Designing a minibinder against a bacterial DUF302 domain-containing protein

The surface covered by the starting binder was mainly the target's N-terminal helix, a greasy run of leucine, isoleucine and valine preceded by lysines. The binder, a helical protein of 93 residues, cradled it between several of its own helices. All the complexes were modeled and all the binding outcomes are predictions, so nothing here was measured.

Target sequence: MKKIILVCLLTLSVWAADSNVYKVSYNAGVDKVLGNILNKFKAEGLVVVWQLDILEEFKQKGLDKKFGENFNKAGLSAVKTIIVCNGKFGNDIINADSDMMAYCPVRVTLTEKDGVTTVLYVRPSAADKESKAYPSLVELEKKVTMSIEESMKVEK

Starting binder: SKSEEEELEKLLRMAEKMAGGKSMEERKEMAKDALKIFYSMSEKEREENVRETLEGFSEEKVQRVLALVKRNEKNPVSVEQFAQNFLDILRSN

Computed backbone of the complex, before any changes:
């Protein structure tokens, strides 16, 4: 009926939406999306230990002036990162394979352009499947991903 | 041509949106389901679907995709290989 059928095949060829990086976009400003995510993370026991407004930090350090026309050529209106922990997952990962702490805590980044917010993070499931910590990494990813997506599903 | 490159970019952006945040296994399952639906259609309906999808592409590319579809019906390859063959046609000069 529509283009969707054959375009589904092209999803196998799209590199930028690779399984190693989680990506989802919402037609909402960054502050609304972030606020929803923070509330849902808190409800789910995902502790946000640090927030960084990357673009504001660059401007405060004068990098917009230093780089001039090379500053922010993508035209992003916001770049914000939150560092997300959970003590149980963290301890499980340390105990099973401490090298996999490279994937924990999770760094979730939100970018905004033209009123659209994109949520990004490196999937813990990009880690070595043979690691004893892999099941914990997958469970952590599942909880983070579900929490992000449920945060944008408001009551009808 | 430049026009076809723009049309391909539109299709790839649609695919990117559909694939967003999905693992390769999830994309593979989506593609398998889509192909199952596609081959449940009549040959006439399949040709119509191909022509609609390839709006803005040359008749040569349309015919190459139709030939690919027909070959795969008789001698199926993996969904990954079919998808690669499809993309190769769209990208060709």

Each variant was built on the best design so far, called the parent, and compared with it.

1. With the parent as the baseline, A15L/M24L lowered predicted affinity. Binder Ala15 had sat against target Leu10 and Thr11, and binder Met24 against target Leu12. The variant could not be placed reliably, so its contacts are unknown. Leucine may have been too bulky for the alanine's spot, but the replacements were not tested separately.

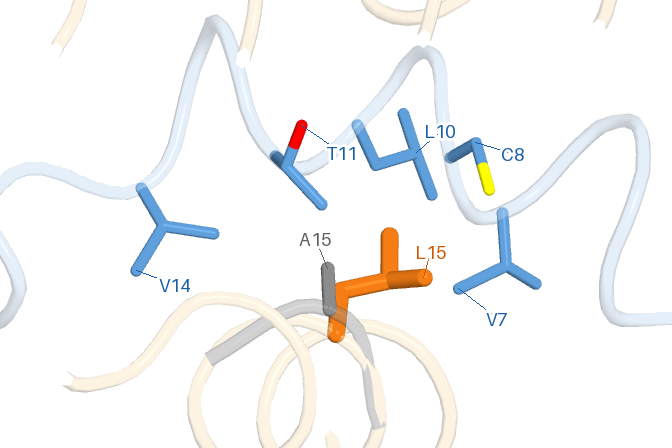
A15L laid onto the parent's pose near target Val7, Leu10 and Thr11, with the old side chain gray, the new one orange and target residues blue. Dashes in these pictures mark polar contacts in a single prediction; the text goes by what most predictions agree on, which may be fewer bonds.

2. Looking at I37Q/L90M, the predicted binding verdict was neutral. Gln37 in the binder's second helix rested on target Ile5, which isoleucine had only grazed, while Met90 gave up a faint contact with target Leu10. Both positions seemed peripheral, and the parent stayed.

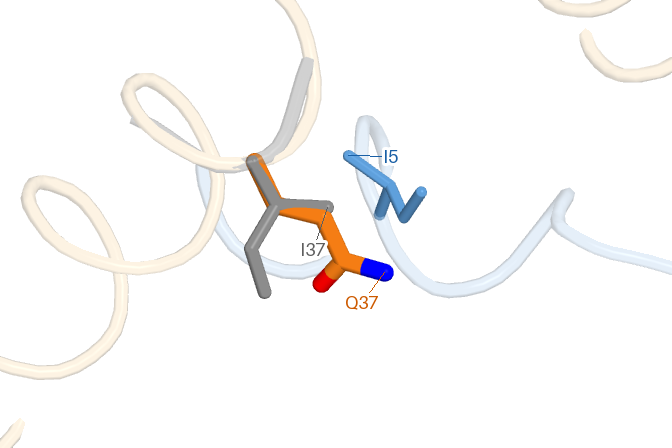
I37Q beside target Ile5, with the old binder laid onto the new pose.

3. In the N49T/D88N variant, predicted recognition was greatly improved, and it became the parent. Binder Asn49 had hydrogen-bonded to the backbone of target Lys2; threonine instead packed against Lys2 and Leu6, its methyl group plausibly suiting that greasy helix. Binder Asn88 reached target Tyr22, where aspartate had made no lasting contact. The pose shifted, bringing binder Arg64 onto target Met146 and into a salt bridge with Glu149.

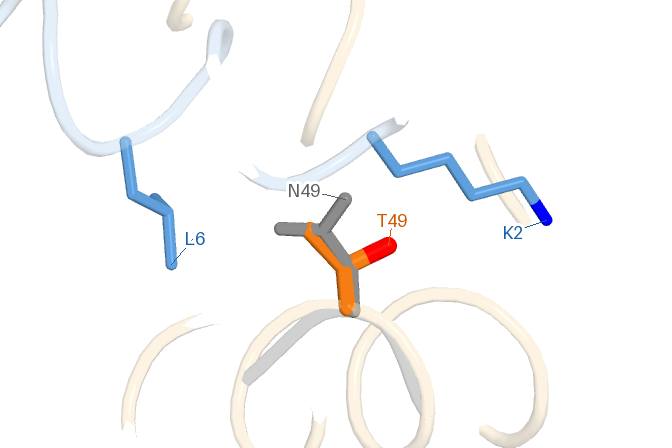
N49T beside target Lys2 and Leu6, with the old binder laid onto the new pose.

4. Against this parent, M24F/E60R sharply lowered predicted affinity. Binder position 24 moved from target Trp15 to Leu12, and Arg60 could not keep glutamate's salt bridge to target Lys142. The pose moved and binder Arg64 lost its partners. Charge reversal facing a lysine was a likely culprit, though the phenylalanine may have contributed.

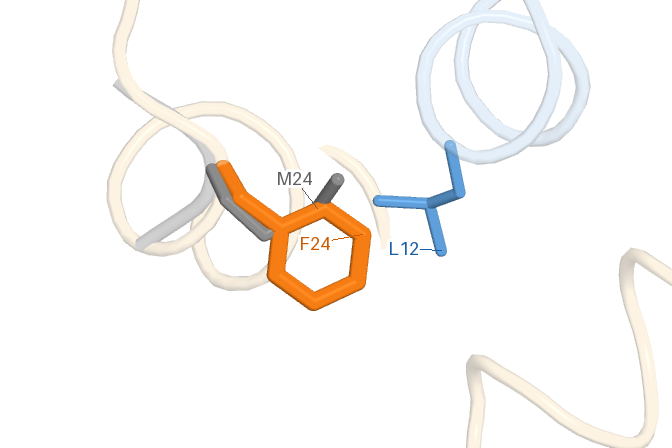
M24F beside target Leu12, with the old binder laid onto the new pose.

5. For N75A/V77I, the predicted verdict was favorable, and both replacements were carried forward. In the loop before the binder's last helix, position 75 still only brushed target Asn27, and Ile77 lay on target Tyr26 and Asn27 as valine had. The extra carbon may have filled the space better, but the unchanged contacts did not explain the gain.

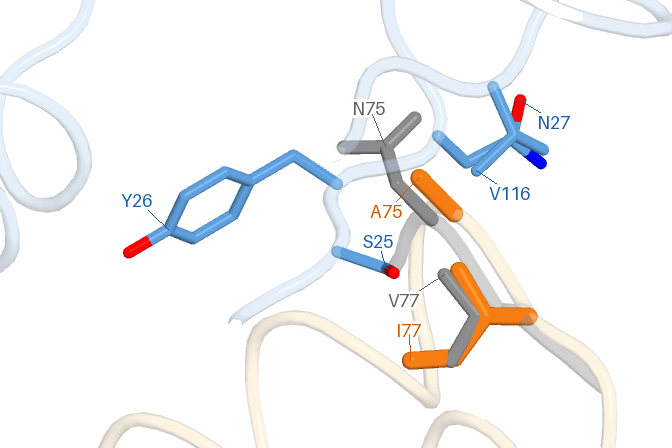
V77I/N75A near target Ser25, Tyr26, Asn27 and Val116.

6. In the E48Q/R64M variant, modeled recognition was much poorer than in the parent. Binder position 48 stayed marginal to target Lys2. Met64 still lay against target Met146 but could not pair with the charge of Glu149 as arginine had, which probably mattered more. Binder Arg91 also lost several contacts.

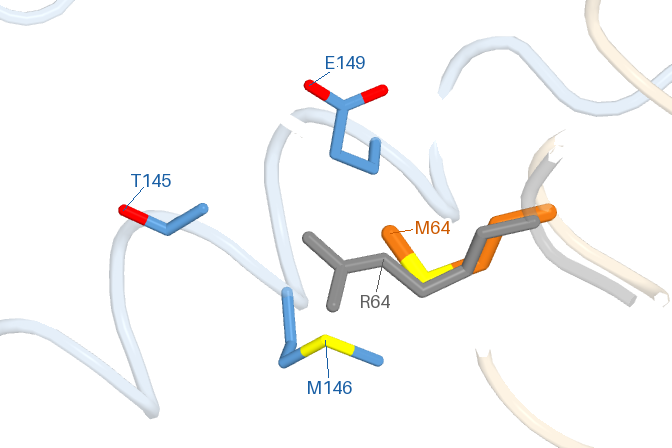
R64M beside target Thr145, Met146 and Glu149.

7. Relative to the parent, T49N/E52I greatly reduced predicted affinity. Binder Asn49 regained its backbone hydrogen bond to target Lys2 and still touched Leu6, while Ile52 only skimmed target Lys3, where glutamate had packed. Losing either the threonine or an acid near these lysines could have been responsible.

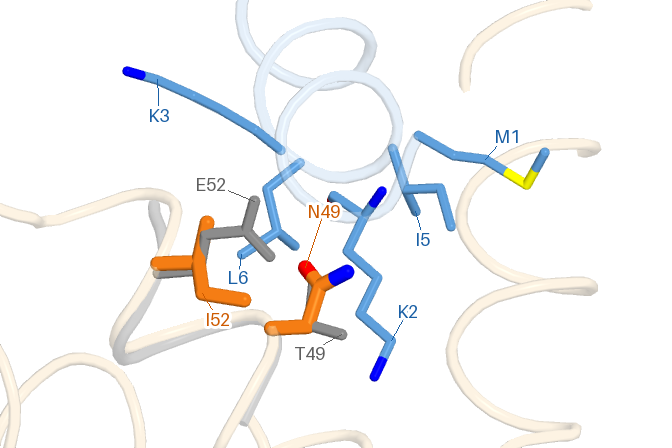
T49N/E52I near target Lys2, Lys3, Ile5 and Leu6.

8. Looking at F38A/E80L, the computed verdict was neutral, so the parent stayed. Binder Ala38 gave up the ring's packing on target Ile5 and Leu6, while Leu80 settled on target Leu12, which glutamate had hardly reached. One hydrophobic contact may have paid for another.

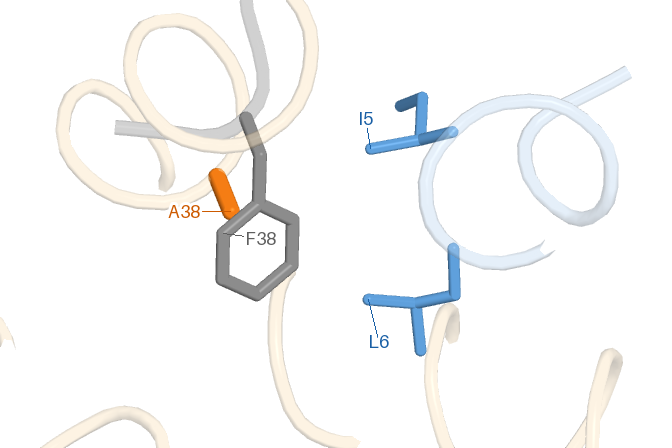
F38A beside target Ile5 and Leu6.

9. In the M18A/A83L variant, predicted recognition about equaled the parent's, and it was not kept. Binder Met18 had covered target Ile4, Val7 and Cys8; alanine just grazed Ile4. On the binder's last helix, Leu83 kept target Leu12 and traded Leu9 for Leu10. The greasy helix seemed to tolerate some redistribution of bulk.

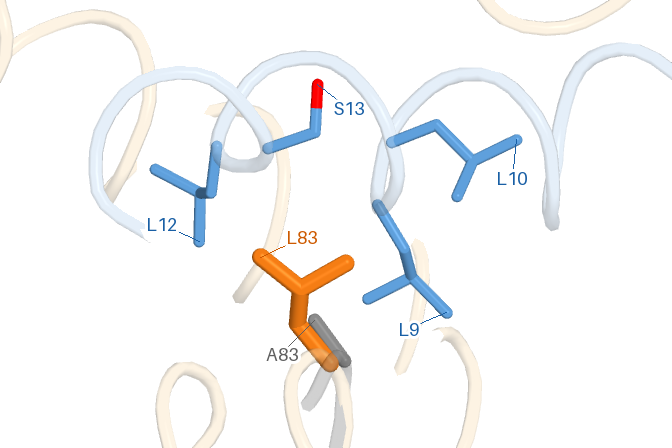
A83L among target Leu9, Leu10, Leu12 and Ser13.

10. Measured in prediction against the parent, T49N/N88D lowered affinity steeply. This undid both replacements from variant 3. Binder Asn49 swapped packing on target Lys2 and Leu6 for a backbone hydrogen bond. Asp88 kept target Tyr22 and Val24 and gained a salt bridge to Arg123, but sat near the like charge of Glu149. The new polar bonds apparently did not make up for the lost packing or the repulsion.

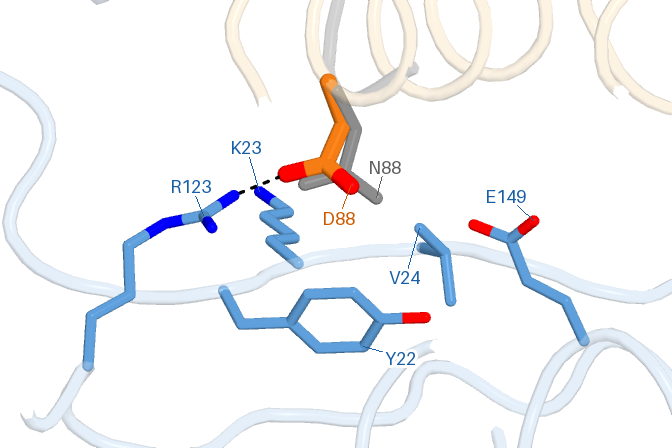
N88D near target Tyr22, Val24, Arg123 and Glu149.

11. For R71F/E80I, the predicted verdict was strongly unfavorable. Binder Phe71 kept arginine's packing on target Tyr26 and Met152 and added Val154, but its ring could not hydrogen-bond to the Met152 backbone. Position 80 remained barely in reach of target Leu12, so the lost bond was the more visible suspect.

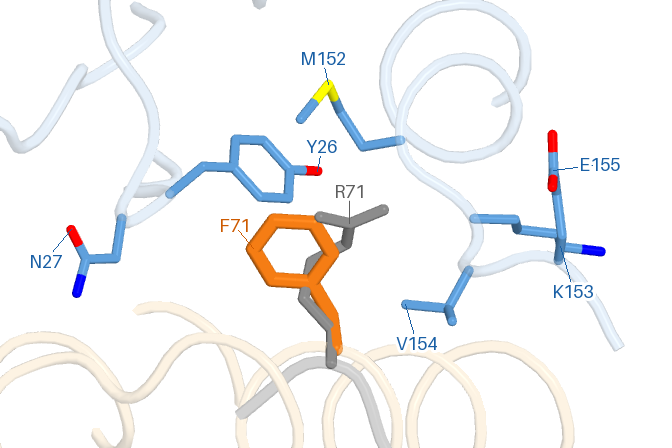
R71F beside target Tyr26, Met152 and Val154.

12. In the L11W/M30F variant, expected recognition fell far below the parent's. Binder Trp11 pressed on target Lys3 and Val7, which leucine had only brushed. Phe30 kept target Cys8 but lost methionine's contact with Thr11, and binder Met18 came off target Val7. The rigid rings may have disturbed the fit around the helix.

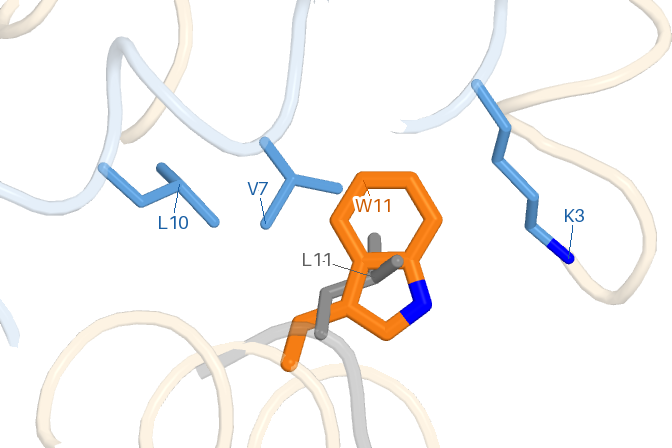
L11W near target Lys3, Val7 and Leu10.

13. With the parent as the baseline, L35F/Q81Y greatly lowered predicted affinity. Binder Phe35 sat on target Leu9 as leucine had, and Tyr81 extended glutamine's contact with target Ser25 to Val116. Binder Leu12 and Glu16 let go of target Val14, but that also happened in neutral variants, so the contacts left the drop unexplained.

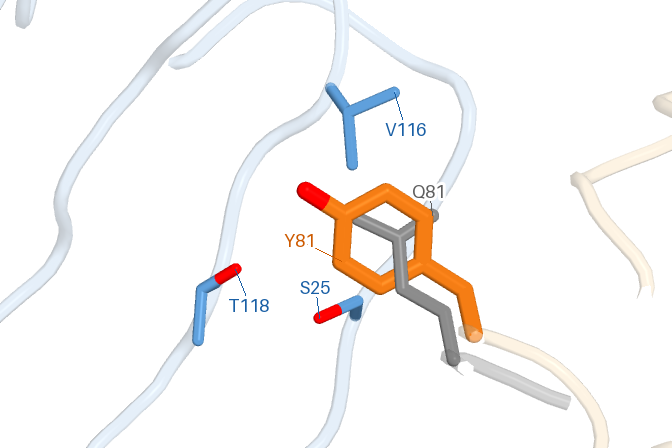
Q81Y near target Ser25, Val116 and Thr118.

14. Looking at E60K/Q81M, the modeled verdict was strongly unfavorable. Binder Lys60 lost the salt bridge to target Lys142 and lay on Met146, which binder Arg64 vacated. Met81 reached target Val116 as well as Ser25. As in variant 4, a positive charge at 60 accompanied a large loss, although again it was not the only change.

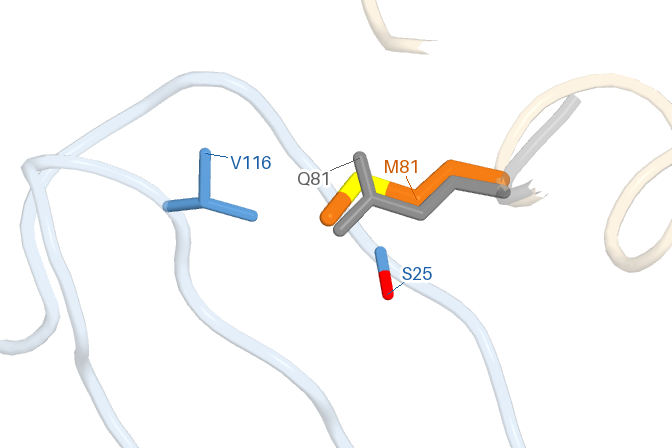
Q81M beside target Ser25 and Val116.

15. In the V79G/R91I variant, predicted recognition was roughly level with the parent, which was retained. Binder Gly79 nearly lost valine's contact with target Leu12. Ile91 kept only target Ala17, shedding arginine's backbone hydrogen bonds to Ala16, Ala17, Ser19 and Val21. It also removed a positive charge beside target Arg123, which may have offset those losses.

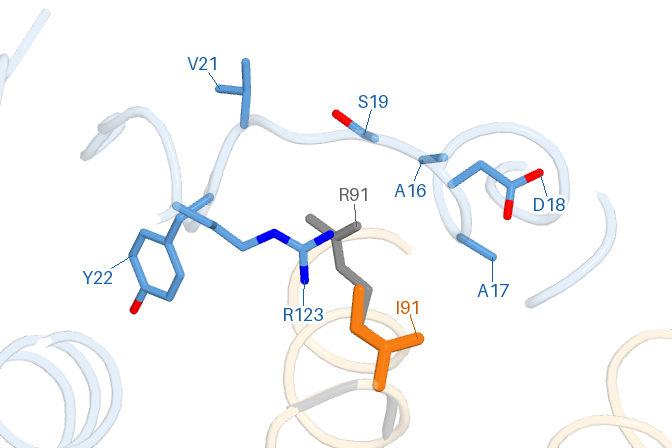
R91I near target Ala16, Ala17, Ser19, Val21 and Arg123.

16. Compared with the parent, F38W/T53M cut predicted affinity sharply. Binder Trp38 kept target Ile5 but moved from Leu6 to Leu9. Met53 kept target Leu6 and exchanged threonine's contact with Lys3 for Lys2 and Ile5. Two larger side chains on one stretch of helix may have crowded it, as binder Ala34 and Met30 also lost contacts.

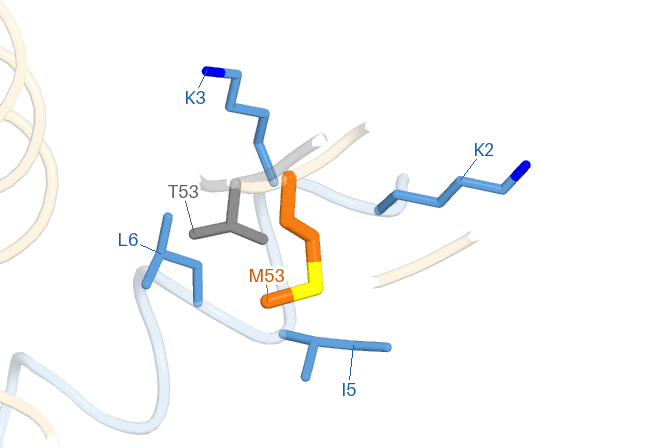
T53M among target Lys2, Lys3, Ile5 and Leu6.

17. For Q84I/L87I, the predicted verdict was favorable, and this became the parent. Binder Ile84 added target Trp15 to glutamine's contact with Lys23. Ile87 kept target Ser13 and Ala17 and exchanged Ala16 for Leu10. Binder Asn88 also gained a hydrogen bond to target Arg123. Branched hydrocarbon on tryptophan and leucine plausibly helped, though neither replacement can be credited alone.

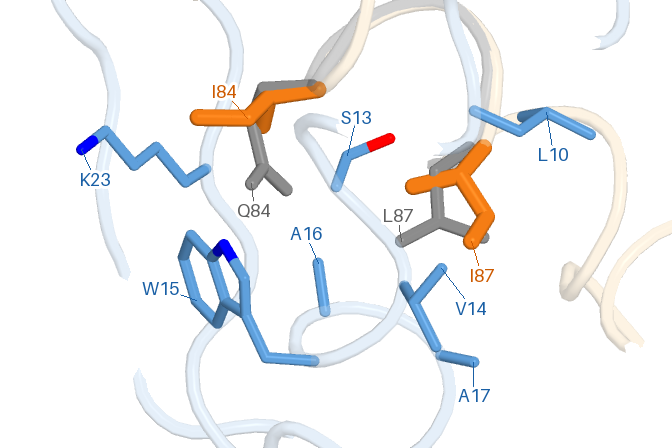
L87I/Q84I near target Leu10, Ser13, Trp15, Ala17 and Lys23.

18. In the F38Y/I77F variant, predicted recognition was far poorer than in the new parent. Binder Tyr38 held target Ile5 but lost Leu6, and Phe77 held target Tyr26 and Asn27 but lost Ser25. A hydroxyl may suit the greasy helix poorly, or the ring may have fitted the loop worse than isoleucine.

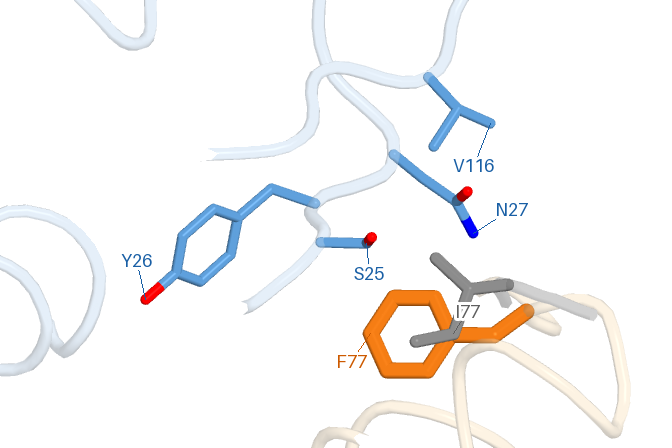
I77F near target Ser25, Tyr26, Asn27 and Val116.

The best design overall was variant 17, which carried N49T/N75A/V77I/Q84I/L87I/D88N. It was predicted to bind far better than the start, with a confidently modeled interface.

Final binder: SKSEEEELEKLLRMAEKMAGGKSMEERKEMAKDALKIFYSMSEKEREETVRETLEGFSEEKVQRVLALVKRNEKAPISVEQFAINFINILRSN

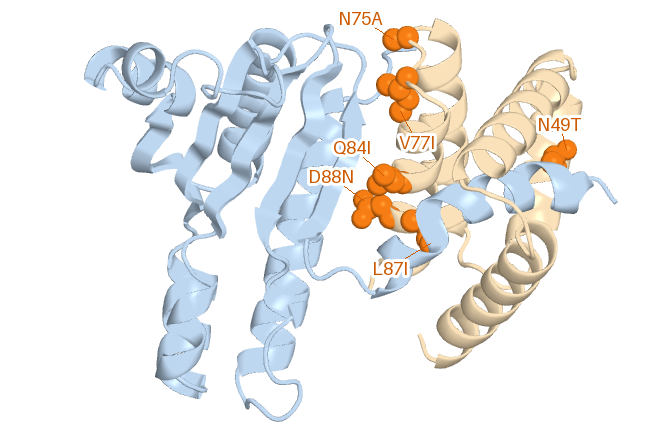
The final complex, with the target pale blue, the binder pale orange and side chains that differ from the start as orange spheres.

Since replacements came in pairs, preferences at single positions remain inferences. Around the target's N-terminal helix, the predictions favored a snug, mostly nonpolar cradle: binder Ala15, Met30, Leu35, Phe38 and Phe86, with threonines at 49 and 53 by target Leu6. They favored binder isoleucines at 84 and 87 against target Trp15 and Leu10, and at 77 against Ser25 to Asn27.

Beyond that helix, they favored matched polar groups: binder Glu60 for target Lys142, Arg64 for Glu149, Arg71 for the Met152 backbone, and a neutral Asn88 near Arg123 and Glu149. Binder positions 18, 37, 79, 80, 83, 90 and 91 looked more forgiving. The predictions argued against a positive charge at 60, a return to asparagine at 49, nonpolar substitutes for Arg64 or Arg71, and added aromatic bulk, since every variant that introduced a new or larger ring was expected to bind much worse.